The target is a sterol carrier protein from Laceyella: MELIRIFTSMAEKINQDPTGISHLNDVYQLEVTSGIYQVRFADGQAEWAEGNKWEPTCSLQIKDEDLLKLVTGKLGATTAVMMGKLKVKGSIEAALRLQKVLKHYAS

The starting binder is a nanobody: DVQLVESGGGLVQAGGSLRLSCAASGFTLSRYWMYWGRQAPGKGREWVSGITSIEGIPAYASSVKGRFTISRDNAKNTLYLQMNNLKPEDTALYYCAKLEFTPYYDRRYWGQGTQVTVSS

This is the structural model for those sequences.
Amino acid sequence: MELIRIFTSMAEKINQDPTGISHLNDVYQLEVTSGIYQVRFADGQAEWAEGNKWEPTCSLQIKDEDLLKLVTGKLGATTAVMMGKLKVKGSIEAALRLQKVLKHYAS
Amino acid sequence: DVQLVESGGGLVQAGGSLRLSCAASGFTLSRYWMYWGRQAPGKGREWVSGITSIEGIPAYASSVKGRFTISRDNAKNTLYLQMNNLKPEDTALYYCAKLEFTPYYDRRYWGQGTQVTVSS
């Protein structure tokens, strides 16, 4: 599998050096082709879960393949939203903060 | 009432230029993300270029980057698309769109469009 491995790996990477999320208090609900996942940045920690464990700040609807492009930097979040590949429910500002986190930890 | 009225389309030779305009009424254009899309006969809608609210950060589809420039004039409440080095594959009905973020999923509103035809 791909998304769960990515969530696990990214959370570990962020938690080793949480400077990119230390100021955040966001819950991102990811509604993807393969299911529903959540990513939480709070208290200087990154967590992920399947389902709806936390109240989302922002919900994002995107296909698995497009989410992979977003995470690897091959697709920008602003472009994805304008193209309709990324649908946003709630705060666009929260969604843009997620893009900054992804760029900060890109390697 | 919200209206988006596109103009500036026409017939142009390959390599030529056109400038499209989108006059917005019923809302303040700079408060919303705006974009240009196009639709060729028998094909789906294709996003071409967009501009964010407030700061006005532009973005472009790879097929038009370097040839097209999106801009806006907030005083005239008008969105523009400068199209240079036009190619036959740019032939389409061009429309501008307003993107509105809500507590539900985002909503998109389109004008009726202006036809651009590029002859070889």

The site combines a largely hydrophobic helical patch, including target Thr78, Val81, Met82, Met83 and Ile92, with a strand running from Lys87 to Lys89 and on into a loop at Gly90. Binder Trp33 and Trp47 rest on the helical patch, while CDR3, the third binding loop, meets both patch and strand. Numbering is sequential along each chain and follows no antibody scheme. All structures and binding effects here are computed rather than measured.

The starting sequence serves as the first working design. With Gly50Lys in CDR2, the binder is predicted to bind far less readily. Gly50 only grazes target Met82, and the candidate has no reliable bound pose. A long, charged side chain may fit poorly beside this hydrophobic patch.

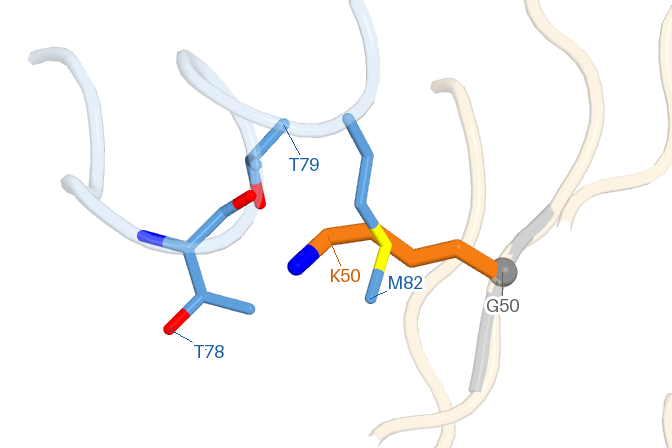
Gly50Lys overlaid on the earlier pose, with the old residue gray, the new one orange, and target Thr78, Thr79 and Met82 blue. Only one of the repeated predictions is pictured each time, with dashes for its possible hydrogen bonds; some don't hold up in repeat predictions, and the text doesn't count them.

The Pro103Leu candidate is expected to bind much worse. Pro103 in CDR3 scarcely meets target Lys89 and Gly90, yet the pose becomes uncertain with leucine. Proline restricts the backbone, so the cost may lie in loop shape.

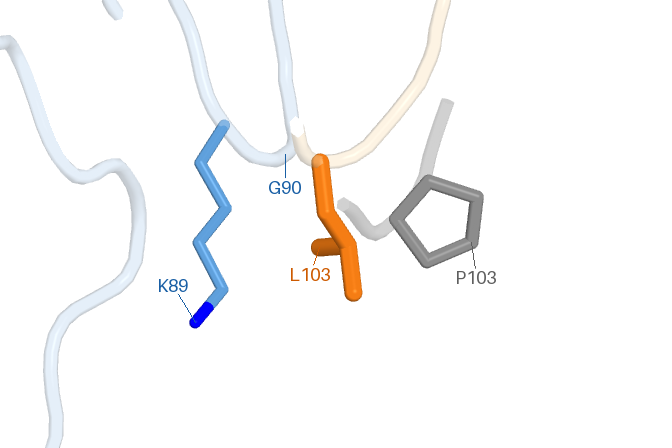
Pro103Leu overlaid on the earlier pose, near target Lys89 and Gly90.

After Tyr35Phe and Phe101Ile together, modelled binding falls steeply. Tyr35 in CDR1 brushes target Met82, whereas Phe101 sits against target Val81, Val88 and Ile92. The candidate cannot be placed with confidence, and the effects of losing a hydroxyl and an aromatic ring cannot be separated.

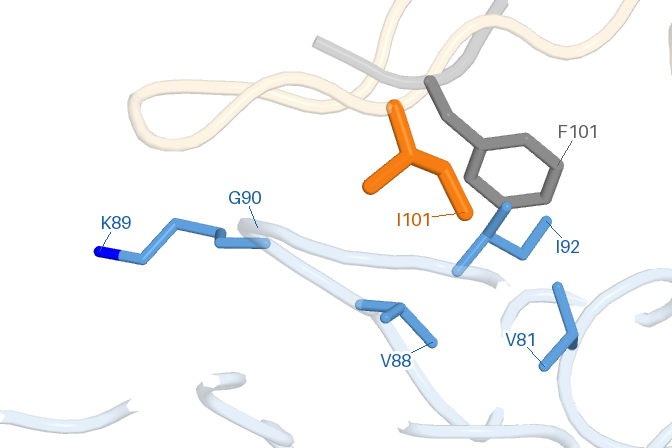
Phe101Ile among target Val81, Val88 and Ile92.

For predicted binding, Phe101Met alone is highly detrimental. No dependable pose remains, although methionine is also hydrophobic. Target Val81, Val88 and Ile92 may favor the particular size and shape of a phenyl ring.

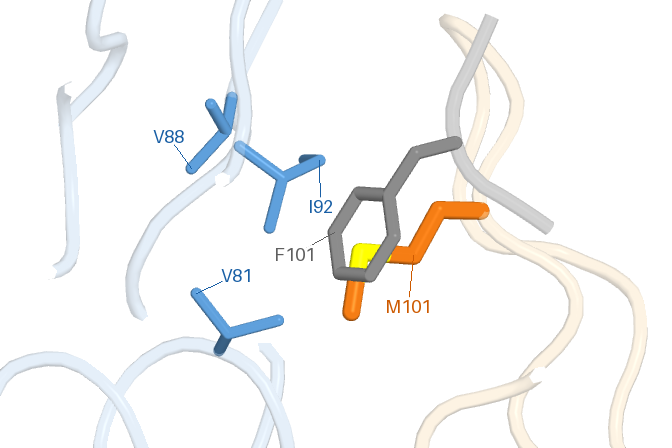
Phe101Met beside target Val81, Val88 and Ile92.

Next comes Tyr105Arg, and the predicted direction is sharply downward. Tyr105 hydrogen-bonds to target Glu31 and lies against Gln61, Lys87, Val88 and Lys89. Arginine could in principle pair with the glutamate, but it yields no trustworthy pose, perhaps because the nearby lysines repel it.

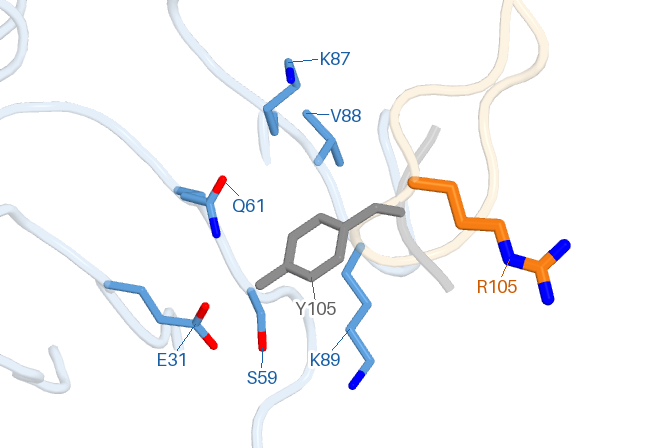
Tyr105Arg overlaid on the earlier pose, near target Glu31, Gln61, Lys87 and Lys89.

Carrying Thr52Leu and Leu99Phe, the binder is expected to bind far less readily. Thr52 in CDR2 lightly touches target Thr78 and Met82, and Leu99 in CDR3 skims target Val81. Both replacements add bulk, so crowding by either could explain why the pose becomes uncertain.

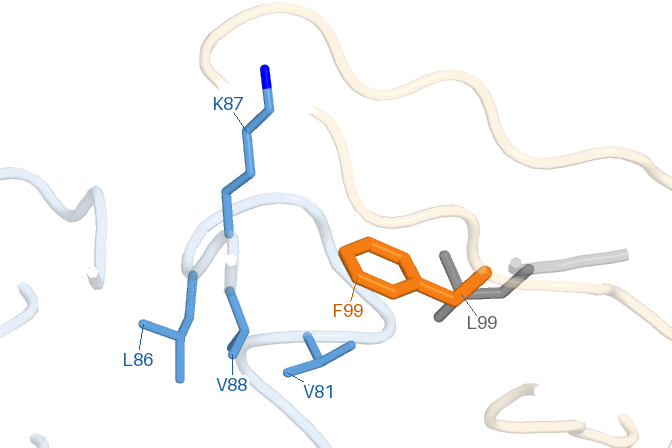
Leu99Phe near target Val81, Leu86, Lys87 and Val88.

The candidate with Ile51Ser and Arg108Met binds much worse in the model. Ile51 has little contact with target Met82, but Arg108 hydrogen-bonds to the backbone of target Val81 and Met82. Methionine's side chain cannot donate such bonds, although the serine may also contribute to the lack of a reliable pose.

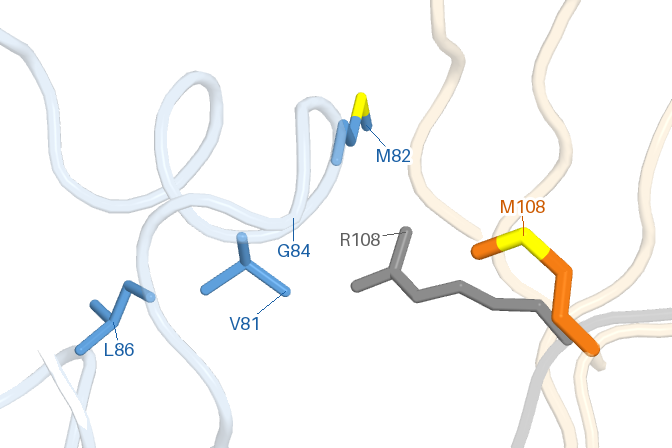
Arg108Met overlaid on the earlier pose, beside target Val81 and Met82.

With Gly50Tyr and Pro103Asp, computed binding drops far below that of the working design. Both original residues make only glancing contacts, at target Met82 and at Lys89 and Gly90 respectively. The new pose is uncertain, and added bulk or altered backbone preferences could be responsible.

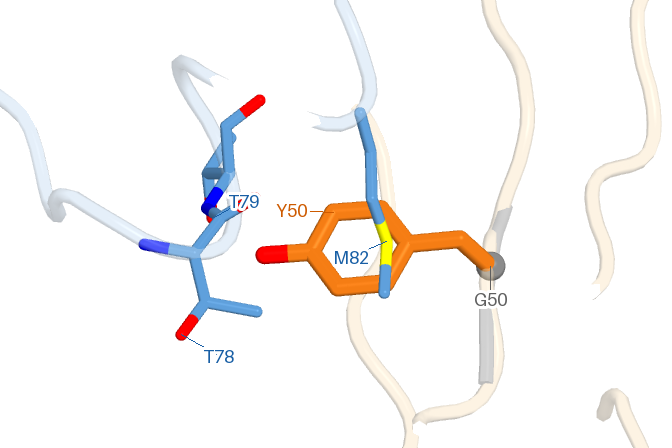
Gly50Tyr overlaid on the earlier pose, near target Thr78, Thr79 and Met82.

Pairing Pro103Glu with Arg108Leu is strongly detrimental to predicted binding. The loop loses its proline, and leucine cannot reproduce arginine's bonds to the target backbone. No convincing pose emerges, and neither replacement can be blamed alone.

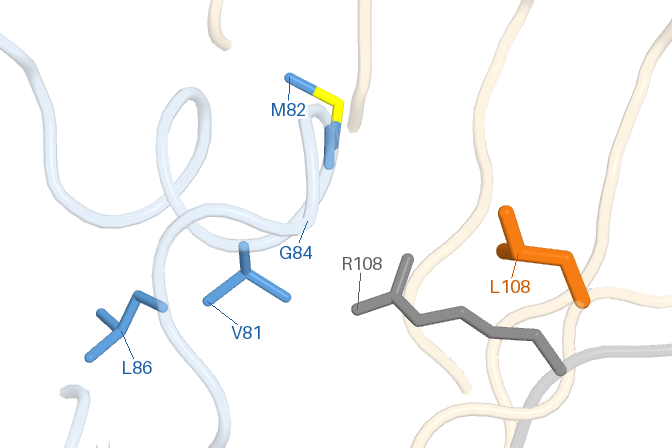
Arg108Leu beside target Val81, Met82, Gly84 and Leu86.

For Tyr105Trp, the predicted direction is sharply upward. The hydrogen bond to target Glu31 disappears, but the larger ring rests against that residue, keeps the contacts with Gln61, Lys87, Val88 and Lys89, and reaches Ser59 and Leu60. Broad coverage of these strands appears to be worth more than the hydroxyl's bond. This candidate becomes the working design.

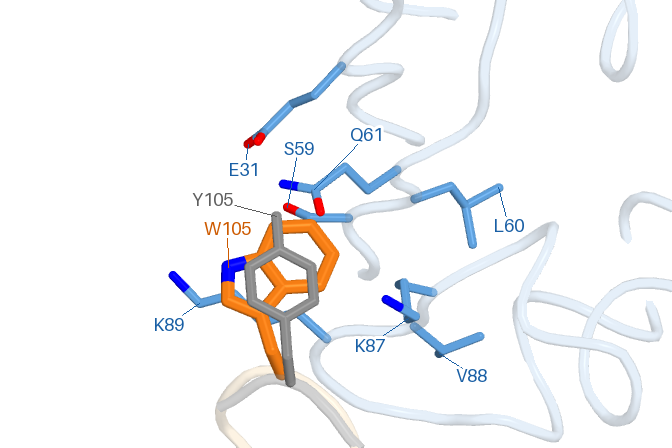
Tyr105Trp against target Glu31, Ser59 to Gln61, and Lys87 to Lys89.

Given Pro103Arg and Trp105Gly, the binder is predicted to bind less readily. Arg103 touches the target as lightly as proline does, while Gly105 retains only faint contact with target Val88 and Lys89. Elsewhere, binder Asp106 loses its hydrogen bonds to target Val88, and binder Thr52 settles against target Thr78. Removing the tryptophan ring is a plausible cause, though it is not tested alone.

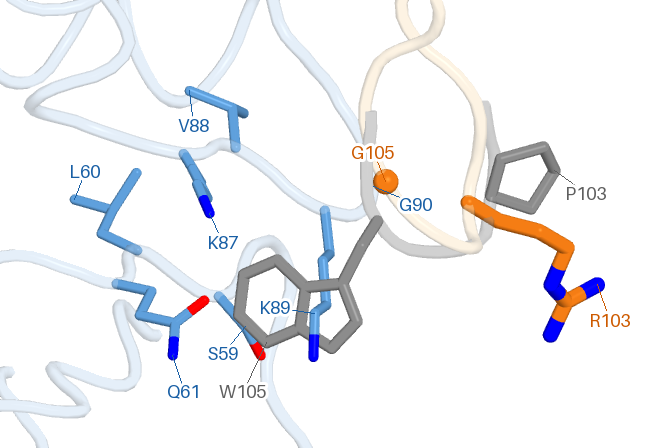
Trp105Gly and Pro103Arg near target Ser59 to Gln61 and Lys87 to Gly90.

The candidate combining Tyr104Asp and Asp106Gln is expected to bind worse. Binder position 104 stays at the fringe of target Val88 to Gly90. Gln106, like aspartate, leans on target Lys87 and hydrogen-bonds to the Val88 backbone, so the contacts do not explain the decline.

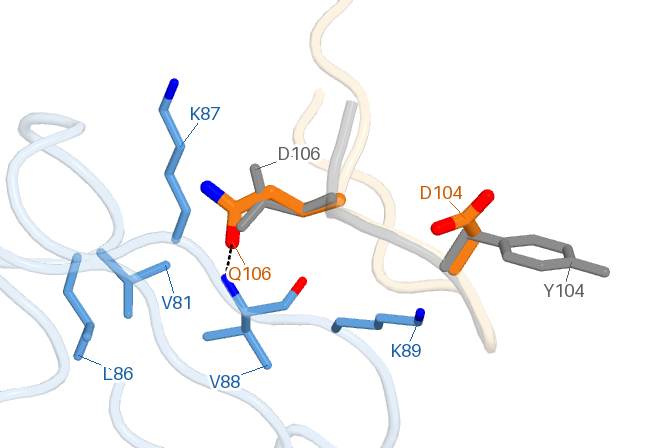
Asp106Gln and Tyr104Asp near target Lys87, Val88 and Lys89.

With Gly50Phe and Phe101Leu, computed binding moves steeply downward. A bulky ring replaces the glycine beside target Met82, while the ring that lies against target Val81, Val88 and Ile92 gives way to a branched chain. Either change could account for the absence of a dependable pose.

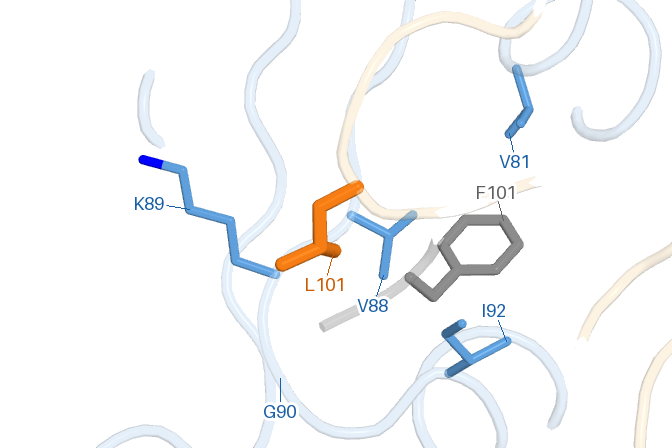
Phe101Leu among target Val81, Val88 and Ile92.

As far as predicted binding goes, Leu99Ile with Tyr104His is beneficial. Ile99 brushes target Met82 as well as Val81, His104 remains peripheral, and binder Arg108 loses its bond to the target Met82 backbone. These shifts offer no clear explanation, and neither replacement can take sole credit. Both enter the working design.

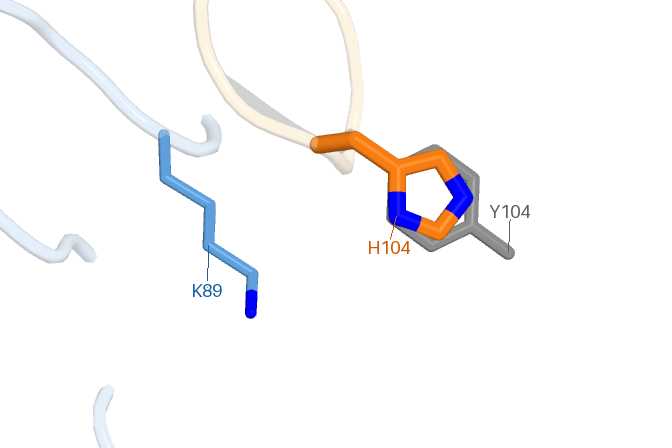
Tyr104His near target Lys89.

For Thr102Gly, the direction of modelled binding is upward. Glycine keeps threonine's main-chain hydrogen bond with target Gly90, which needs no side chain, and binder Arg108 regains its bond to the target Met82 backbone. Glycine's wider range of backbone angles may let CDR3 settle more comfortably. The replacement joins the working design.

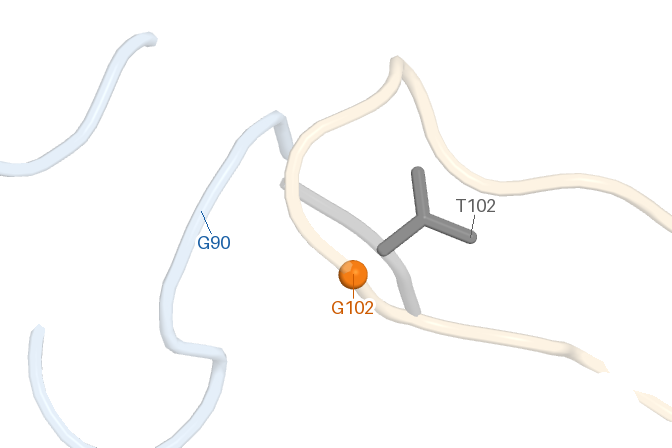
Thr102Gly beside target Gly90.

Carrying Asp106Gln alone, the binder is expected to bind less readily. The contact with target Lys87 and the bonds to the Val88 backbone again persist, leaving no missing contact to blame. Aspartate's negative charge may suit the neighboring lysine better than a neutral amide does.

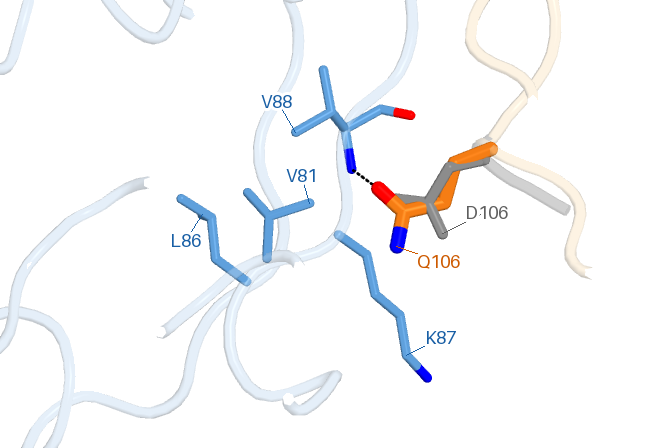
Asp106Gln near target Val81, Leu86, Lys87 and Val88.

The Phe101Trp candidate is predicted to bind much worse. Tryptophan meets the same target residues as phenylalanine, Val81, Val88 and Ile92, so the contacts alone give no reason. Taken with the methionine result, this suggests a close fit for which being hydrophobic, or even aromatic, is not enough.

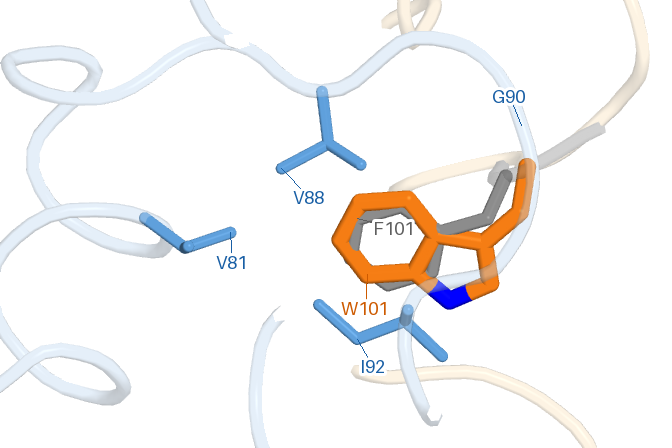
Phe101Trp among target Val81, Val88, Gly90 and Ile92.

After Arg108Tyr, modelled binding falls sharply. Tyrosine keeps a hydrogen bond to the target Val81 backbone but lacks the one to Met82. Arginine's long side chain, tipped with several donors, seems better able to span both.

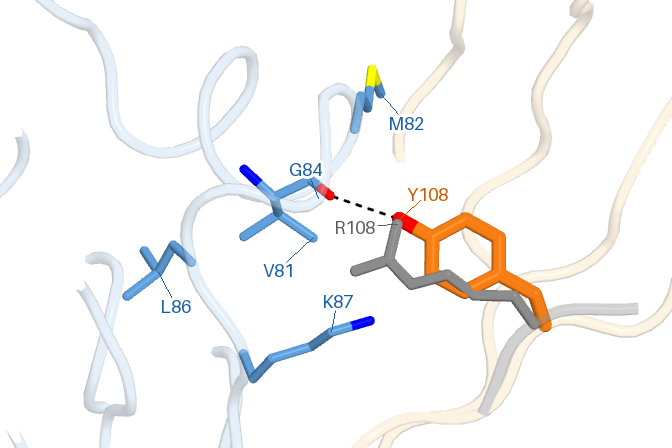
Arg108Tyr beside target Val81, Met82, Gly84 and Leu86.

The best design overall carries Leu99Ile, Thr102Gly, Tyr104His and Tyr105Trp. It has a confidently modelled interface and is predicted to bind far better than the start. Its sequence is: DVQLVESGGGLVQAGGSLRLSCAASGFTLSRYWMYWGRQAPGKGREWVSGITSIEGIPAYASSVKGRFTISRDNAKNTLYLQMNNLKPEDTALYYCAKIEFGPHWDRRYWGQGTQVTVSS

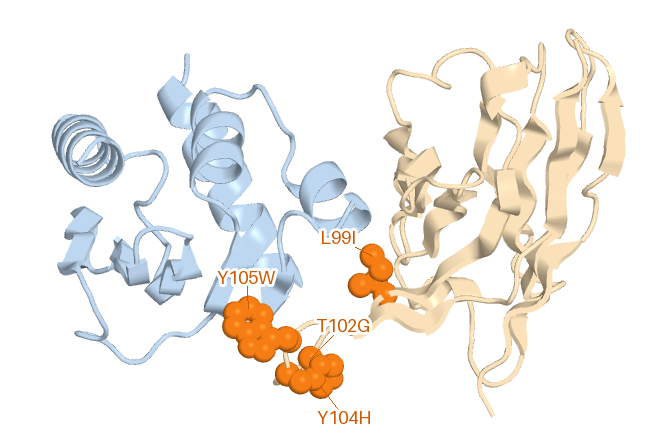
The whole final complex, with the target pale blue, the binder pale orange, and the side chains that differ from the start as orange spheres.

Against this target, the predictions favor a binder that covers the helical patch with Trp33, Trp47 and Phe101 and lays CDR3 along the neighboring strand. The two tryptophans are never varied, so their role rests on contacts alone. Ring size depends on location: binder position 105 does best with tryptophan spread across the strands, while position 101 does best with phenylalanine. Hydrogen bonds to the target backbone complete the interface, with glycine preferred at binder position 102, aspartate at 106 and arginine at 108. Ile99 and His104 are favored as a pair.

The predictions argue against large side chains at binder position 50 and against replacing Pro103, even though both residues hardly meet the target. They also discourage changing the size or shape of Phe101, giving up the ring at 105, neutralizing Asp106, or trading Arg108 for a side chain with fewer hydrogen-bond donors.